Changing a minibinder against a DUF4440 protein, round by round

The surface that this binder covers is a largely hydrophobic patch, formed where several strands meet a helix and the neighbouring loops. Phenylalanine, methionine, leucine and isoleucine side chains make up much of it, with polar residues around the rim. It belongs to a DUF4440 domain-containing protein from Haliscomenobacter, and the binder is a helical minibinder of 63 residues. Every structure and outcome described here was computed, and none was measured.

The target sequence, possibly one domain of the full protein: MKHSTFITLLFCTGSIVCTAQELQTKPNSTTMTSTVNSKMEPGIEIALDGFIKGGDENDLTKLESVLHADYRSTINQFMGQEGVTILDRGTYLSMTRDGKIGGSPRTYQVVHHQSLGHTAHVQVHMESAQLIFDNFLSFVQDKTGKWWLINDAATAKPKP

The starting binder: MTVLEQFQEYYKNLKDYIIKEQAEIFYALDAYIKTVPEGTDEYRQAEEVKGMILIELLIEMLN

The two are predicted to dock like this:
């Protein structure tokens, strides 16, 4: 079943409502750097930092404040094994509460970000003492203007 | 010890290894399983040990 194809078509047919709202100044790039991050919207930065710090500190209140009701974390082919692992919001929070995941301090660097209307995407590189993470994060803005993390396509591998 | 018994011992002591070493144990076991005839008790038990190590790695490496 090709579910993603229908979603793409819907976005194409719906573009008539939001075409005038994409006003992001392209940064001046030099030949040495591919992209200089434009300033991230504060609401997205708050959600990103809250997600990372919430996991690192096992802080459920912080995580609850940034995880959308329909949040899921997705890991494909973990350790080279066929299959997709999905954690929904409830499972992620429960595992964090039980100390099964998280609890290790991480540094992070935003590699790329882009927003389009009420949606945004962030690529983040993170490191703990033993692990390297590279994640694609999707954020959505609600009617009050608050940004929520709704999807995390996660990778993790051991440091050398 | 048999090869299977060695991997069972690695799993019992898995937390004594750093994550890089746990991953190496996992990959070595995965390679060993490919040499074991499917349908044997050895194959089934080795697959169970691999599954248990994989779950521990997933827990350690999720954030």
């Amino acid at each position: 079943m090709k579910h993603s194809t229908f979603i793409t078509l819907l976005f194409c047919t719906g573009s008539i409502v939001c075409t005038a709202q994409e006003l992001q100044t392209k940064p001046n790039s030099t030949t040495m750097t591919s992209t200089v991050n434009s300033k991230m919207e504060p609401g997205i930065e708050i959600a990103l930092d809250g997600f990372i710090k919430g996991g690192d500190e096992n802080d459920l209140t912080k995580l609850e404040s940034v995880l959308h009701a329909d949040y899921r974390s997705t890991i494909n082919q973990f350790m080279g094994q066929e299959g997709v692992t999905i954690l929904d919001r409830g499972t992620y929070l429960s595992m964090t509460r039980d100390g099964k995941i998280g609890g290790s301090p991480r540094t992070y660097q935003v590699v790329h970000h882009q927003s389009l209307g009420h949606t945004a995407h962030v690529q983040v590189h993170m490191e703990s003492a033993q692990l390297i993470f590279d994640n694609f994060l999707s954020f959505v803005q609600d009617k009050t203007g608050k940004w929520w993390l709704i999807n995390d396509a996660a990778t993790a591998k051991p440091k050398p | 010890m048999t090869v299977l018994e060695q991997f069972q011992e690695y799993y019992k002591n898995l937390k004594d290894y750093i994550i890089k070493e746990q991953a190496e144990i996992f990959y070595a076991l995965d390679a060993y399983i490919k040499t074991v005839p499917e349908g044997t008790d050895e194959y089934r038990q080795a697959e169970e040990v691999k599954g248990m190590i994989l779950i521990e790695l997933l827990i350690e490496m999720l954030n």

The binder initially laid its third helix across the target's Phe78 and Met79, while its second helix reached the target's Met79, Gln81, Gln130 and Leu131. Each round altered the best design so far, called the template, and was judged against it. All changes were made in the binder.

The first round changed leucine 58 to tyrosine, and the modelled interface improved greatly. Leu58, in the third helix, had touched only the target's Phe78, whereas Tyr58 also reached Ile75 and Thr85 on the strands. The larger ring probably covered surface that leucine had left open. Nearby, the binder's Leu62 traded the target's Ile75 for Met95, and the binder's Asn63 gained a hydrogen bond to the target's Arg106 while losing those to Tyr92 and Gly102. This design became the template.

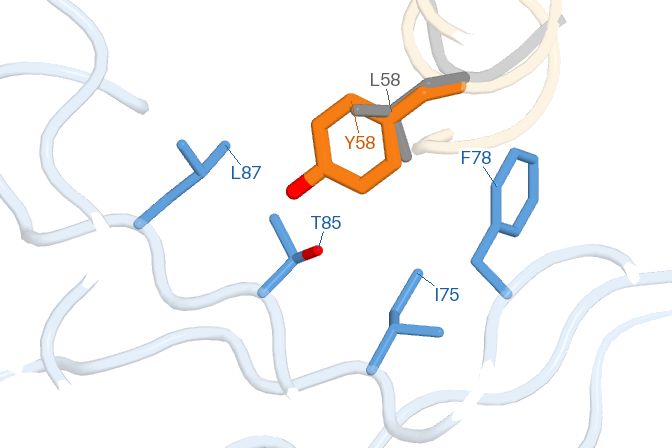
Leucine 58 to tyrosine, with the old side chain in gray, the new one in orange and the target's Ile75, Phe78, Thr85 and Leu87 in blue. Throughout, dashed lines are the polar contacts of just the one model drawn; some don't hold up in repeat predictions, and the text doesn't count them.

Changing leucine 54 to phenylalanine gave a much poorer predicted binder. Leu54, a turn earlier in the same helix, had nestled against the target's Phe78, Met79 and Gln81. The variant could not be placed on the target with confidence, so its own contacts were unknown. A rigid ring may have been too bulky for that space.

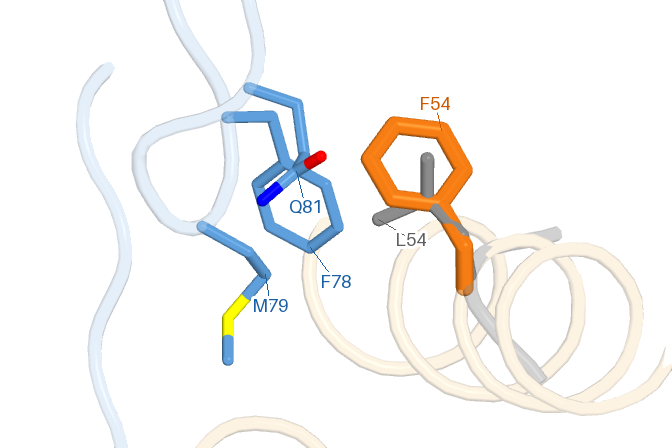
Leucine 54 to phenylalanine, beside the target's Phe78, Met79 and Gln81.

Round three paired leucine 57 to methionine with leucine 62 to methionine, and came out far behind in the prediction. Leu57 had rested on the target's Phe78 and Met79, and Leu62 on its Leu87, Met95 and Ile101. No reliable binding position emerged. Methionine is hydrophobic too, but its flexible, unbranched chain may have filled one or both sites less snugly.

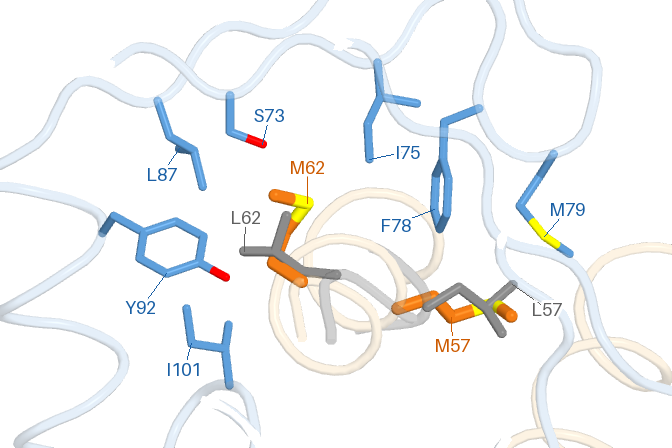
Leucines 57 and 62 to methionine, with target residues including Phe78, Met79, Leu87 and Ile101.

With lysine 50 changed to tyrosine, the modelled interaction got much weaker. Lys50, in the third helix, had formed a hydrogen bond with the target's Gln81, and the variant had no dependable placement. A stiff ring plausibly could not deliver a polar group to the spot that lysine's flexible chain had reached.

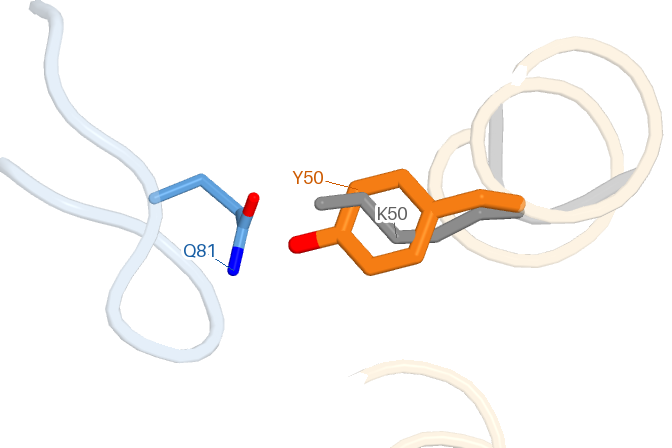
Lysine 50 to tyrosine near the target's Gln81, with the variant laid onto the earlier design's pose.

Leucine 54 to isoleucine and tyrosine 58 to valine came next, and together they were predicted to be strongly deleterious. The original side chains had both met the target's Phe78, with Tyr58 extending to Ile75 and Thr85. How the variant sat was uncertain. Valine has much less reach than tyrosine, and both replacements branch close to the backbone, which helices tend to disfavour. Either could have been responsible.

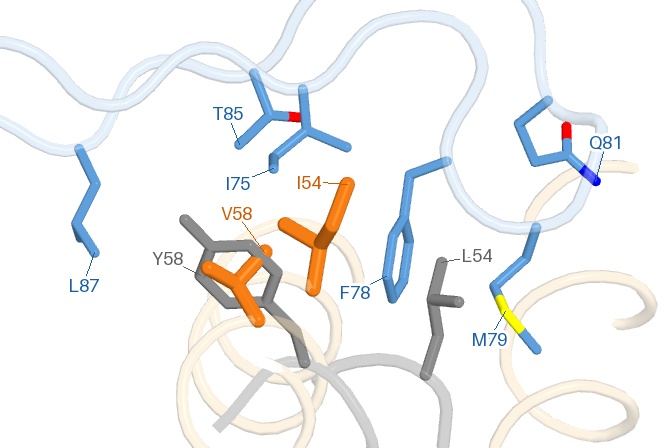
Leucine 54 to isoleucine and tyrosine 58 to valine, with target residues including Ile75, Phe78, Met79 and Thr85.

When leucine 57 to serine was combined with glutamate 60 to lysine, the modelled interface deteriorated sharply. Leu57 had covered part of the target's Phe78 and Met79, while Glu60 had only grazed its Leu131. The prediction found no convincing arrangement. Small, polar serine would bury little of that greasy surface, though the charge reversal at position 60 may also have mattered.

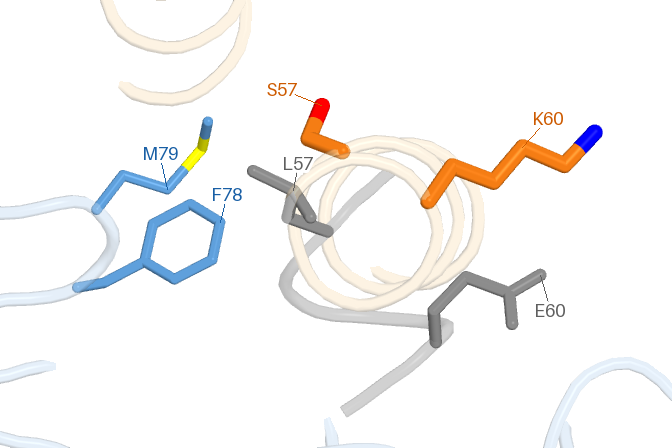
Leucine 57 to serine and glutamate 60 to lysine, with the target's Phe78 and Met79.

Round seven changed lysine 20 to arginine and methionine 61 to phenylalanine, producing a better predicted binder. In the second helix, Arg20 kept lysine's contact with the target's Pro160 and added Pro158. In the third, Phe61 met the same target residues as methionine had: Phe78, Met79, Leu131, Ala156, Lys157 and Pro158. A flat ring may have filled this hollow more fully, but the round alone could not separate the two changes.

Elsewhere, the binder's Ile59 picked up the target's Met95. The binder's Asn63 lost its hydrogen bond to the target's Arg106 and gained one to Asp56, and a backbone hydrogen bond replaced its packing against Gly102. Both changes joined Tyr58 in the template.

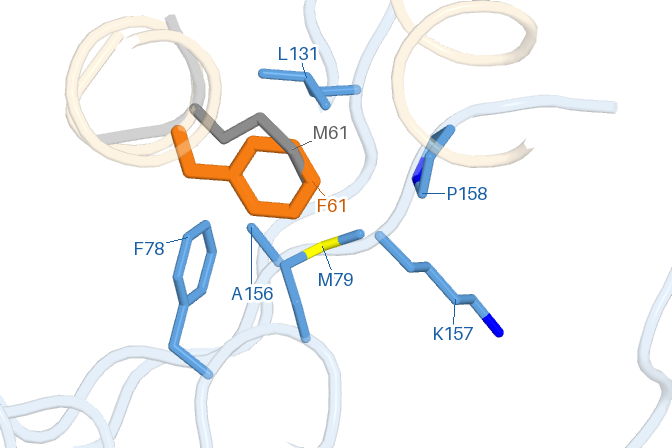
Methionine 61 to phenylalanine, among the target's Phe78, Met79, Leu131, Ala156, Lys157 and Pro158.

Phenylalanine 26 to leucine left the design far behind in the prediction. From the second helix, Phe26 had leaned on the target's Met79 and Gln81, and the variant's position was unresolved. Since leucine is also hydrophobic, the size and flat face of the ring were probably important.

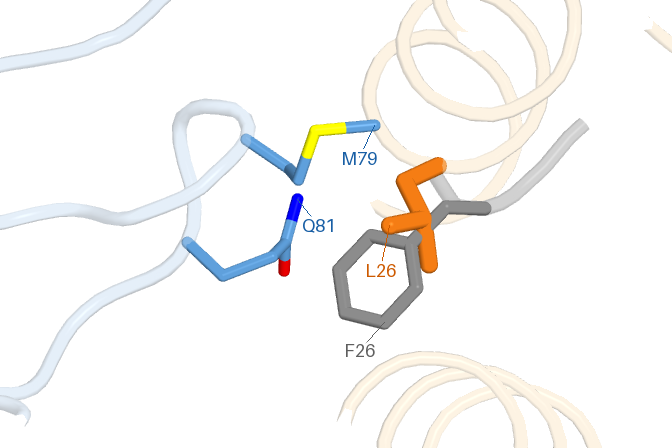
Phenylalanine 26 to leucine, next to the target's Met79 and Gln81.

The ninth round made two changes, tyrosine 17 to tryptophan and phenylalanine 26 to histidine, and the modelled interaction became far weaker. Tyr17, in a loop, had touched the target's Lys2. No trustworthy complex was obtained. Histidine kept a ring at position 26, but a smaller, more polar one that would suit the target's Met79 less well. The tryptophan's share in the loss was unknown.

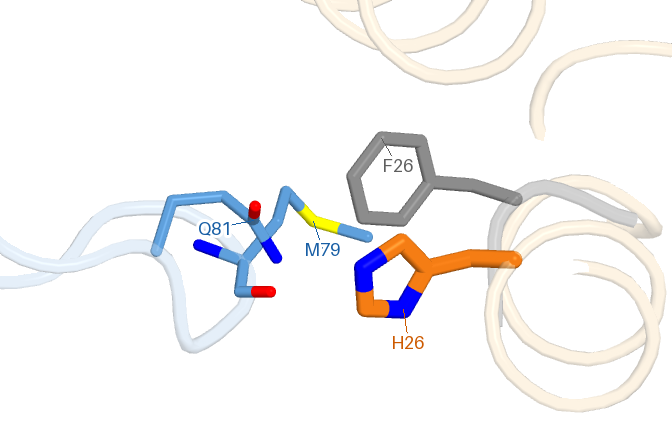
Phenylalanine 26 to histidine by the target's Met79 and Gln81, with the variant laid onto the earlier design's pose.

Changing tyrosine 58 to phenylalanine was predicted to be deleterious. Phe58 retained the contacts with the target's Ile75, Phe78 and Thr85 and even added Leu87, although the binder's Ile59 lost touch with the target's Met95. Tyrosine's hydroxyl therefore appeared to help, but the contacts did not show how, as no hydrogen bond had been seen for it. Touching an extra residue did not guarantee a better prediction.

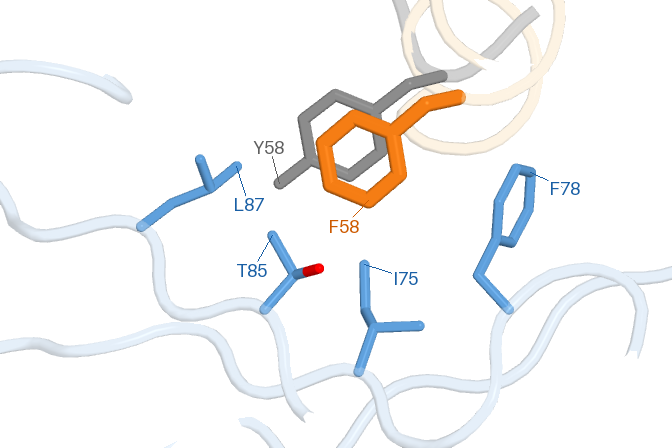
Tyrosine 58 to phenylalanine, with the target's Ile75, Phe78, Thr85 and Leu87.

After tyrosine 27 was changed to glutamate, the modelled interface deteriorated severely. Tyr27, in the second helix, had lain against the target's Met79, and the variant lacked a credible placement. Aromatic rings pair well with methionine, whereas a carboxylate is costly to bury beside it, which may explain the loss.

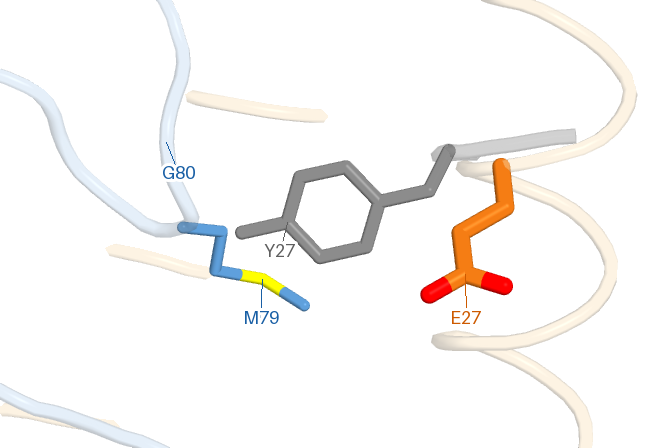
Tyrosine 27 to glutamate, near the target's Met79 and Gly80.

Round twelve changed both glutamate 60 and phenylalanine 61 to tyrosine and yielded a far poorer predicted binder. Glu60 had been peripheral, but Phe61 had occupied the hollow lined by the target's Phe78, Leu131 and Ala156. The variant's fit could not be established. A hydroxyl may have lacked room or a partner there, or the new ring at position 60 may have interfered.

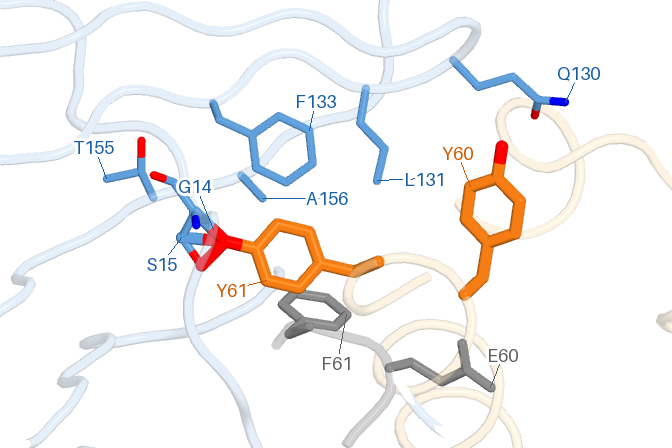
Glutamate 60 and phenylalanine 61 to tyrosine, with target residues including Gln130, Leu131, Phe133 and Ala156.

Isoleucine 18 to valine was predicted to be neutral. This loop residue only brushed the target's Gln130, both before and after, so trimming one carbon presumably removed little from the interface. The template kept its isoleucine.

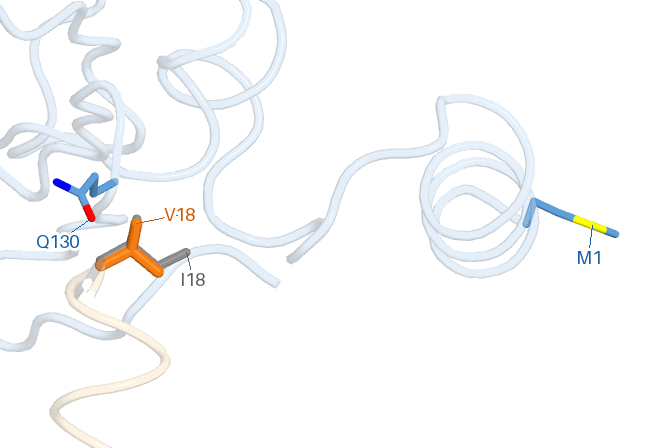
Isoleucine 18 to valine, with the target's Met1 and Gln130.

Lysine 50 to methionine, together with leucine 57 to methionine, made the modelled interaction much weaker. Methionine could not reproduce the hydrogen bond from Lys50 to the target's Gln81, and it may have matched Phe78 and Met79 less well than Leu57 had. With no secure position for the variant, and neither change tested alone, the cause remained open.

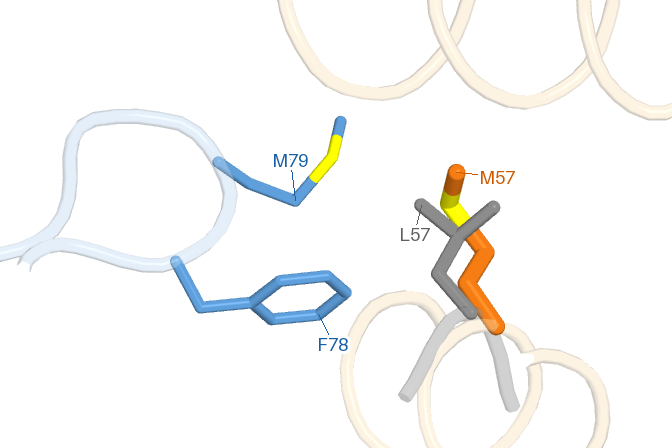
Leucine 57 to methionine beside the target's Phe78 and Met79, with the variant laid onto the earlier design's pose.

In round fifteen, tyrosine 10 to asparagine and glutamate 24 to methionine came out far behind in the prediction. Tyr10, in the first helix, had made no lasting contact with the target, and Glu24, in the second, had touched its Ile7. The variant did not dock convincingly, and those contacts offered little explanation. Losing the tyrosine might have disturbed the binder's own fold.

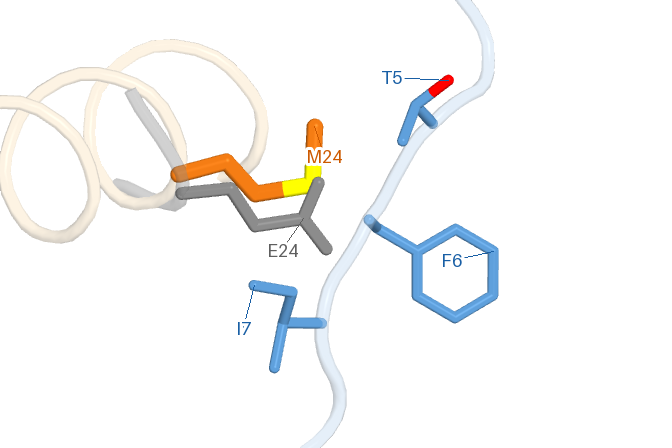
Glutamate 24 to methionine near the target's Thr5, Phe6 and Ile7, with the variant laid onto the earlier design's pose.

The combination of isoleucine 19 to leucine and phenylalanine 26 to asparagine was predicted to be highly deleterious. Ile19, in the second helix, had pressed against the target's Gln130 and Leu131, with a backbone hydrogen bond to Gln130. No clear binding mode was found. Since leucine alone at position 26 had already fared badly, losing the ring could have been enough, and little could be concluded about position 19.

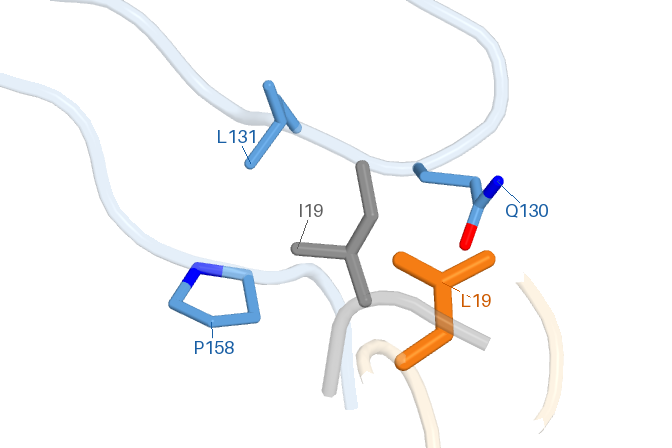
Isoleucine 19 to leucine by the target's Gln130, Leu131 and Pro158, with the variant laid onto the earlier design's pose.

Glutamate 21 to glutamine was then tried with tyrosine 58 to tryptophan, and the modelled interface deteriorated greatly. Glu21, in the second helix, had only skimmed the target's Ser4, while Tyr58 had sat against its Ile75, Phe78 and Thr85. The variant's placement was again doubtful. Tryptophan's double ring may have overfilled that site, although the glutamine could not be ruled out.

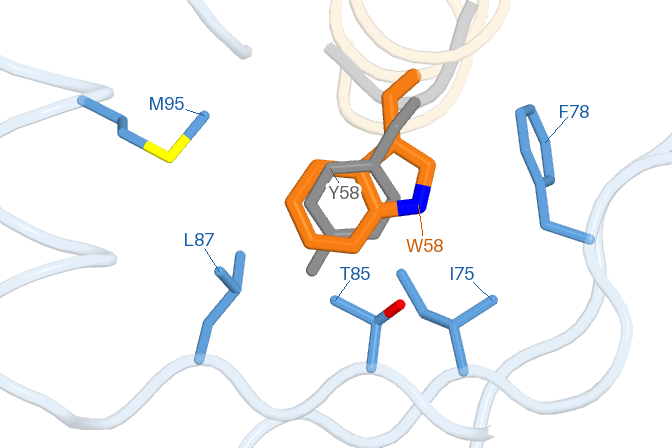
Tyrosine 58 to tryptophan, with the target's Ile75, Phe78, Thr85, Leu87 and Met95.

Round eighteen changed arginine 20 back to lysine and came out about level in the prediction. Lys20 touched the target's Pro158 and Pro160 just as arginine had, so either long side chain seemed able to lie along the prolines. Because this variant retained Phe61, it pointed to the phenylalanine as the main source of the gain in round seven. The template kept its arginine.

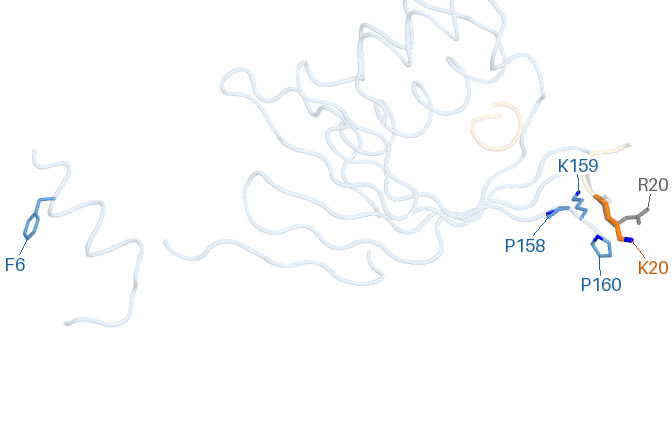
Arginine 20 to lysine, with the target's Phe6, Pro158, Lys159 and Pro160.

The best design overall was the template from round seven, carrying leucine 58 to tyrosine, lysine 20 to arginine and methionine 61 to phenylalanine. It was a far better predicted binder than the starting design, and its interface was modelled with confidence.

The final binder: MTVLEQFQEYYKNLKDYIIREQAEIFYALDAYIKTVPEGTDEYRQAEEVKGMILIELYIEFLN

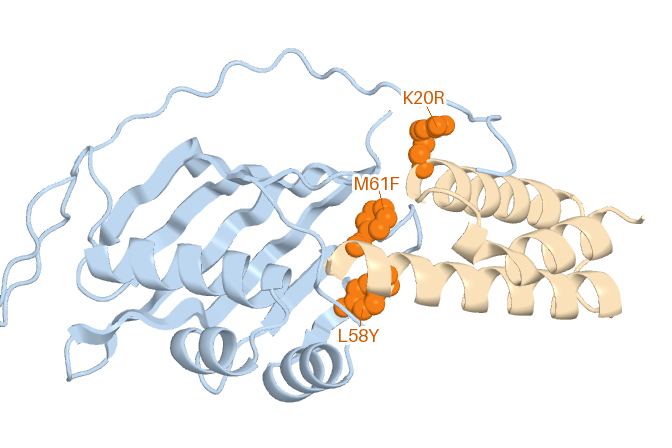
The whole final complex, with the target in pale blue, the binder in pale orange and the side chains that differ from the start as orange spheres.

For this target, the predictions favoured close hydrophobic packing around its Phe78 and Met79. On the binder, that meant tyrosine at position 58, reaching the target's Ile75 and Thr85, and phenylalanine at 61, in the hollow by the target's Leu131 and Ala156. They also favoured keeping Phe26, Tyr27 and Leu54, along with Lys50 for its hydrogen bond to the target's Gln81. The binder's Ile19, Leu57 and Leu62 looked worth retaining, though they were only changed in pairs with other residues. Position 18 accepted isoleucine or valine, and position 20 lysine or arginine. The changes to avoid, by these predictions, were a smaller or more polar side chain at 26, an acid at 27, a ring at 50 or 54, and the removal of the hydroxyl at 58.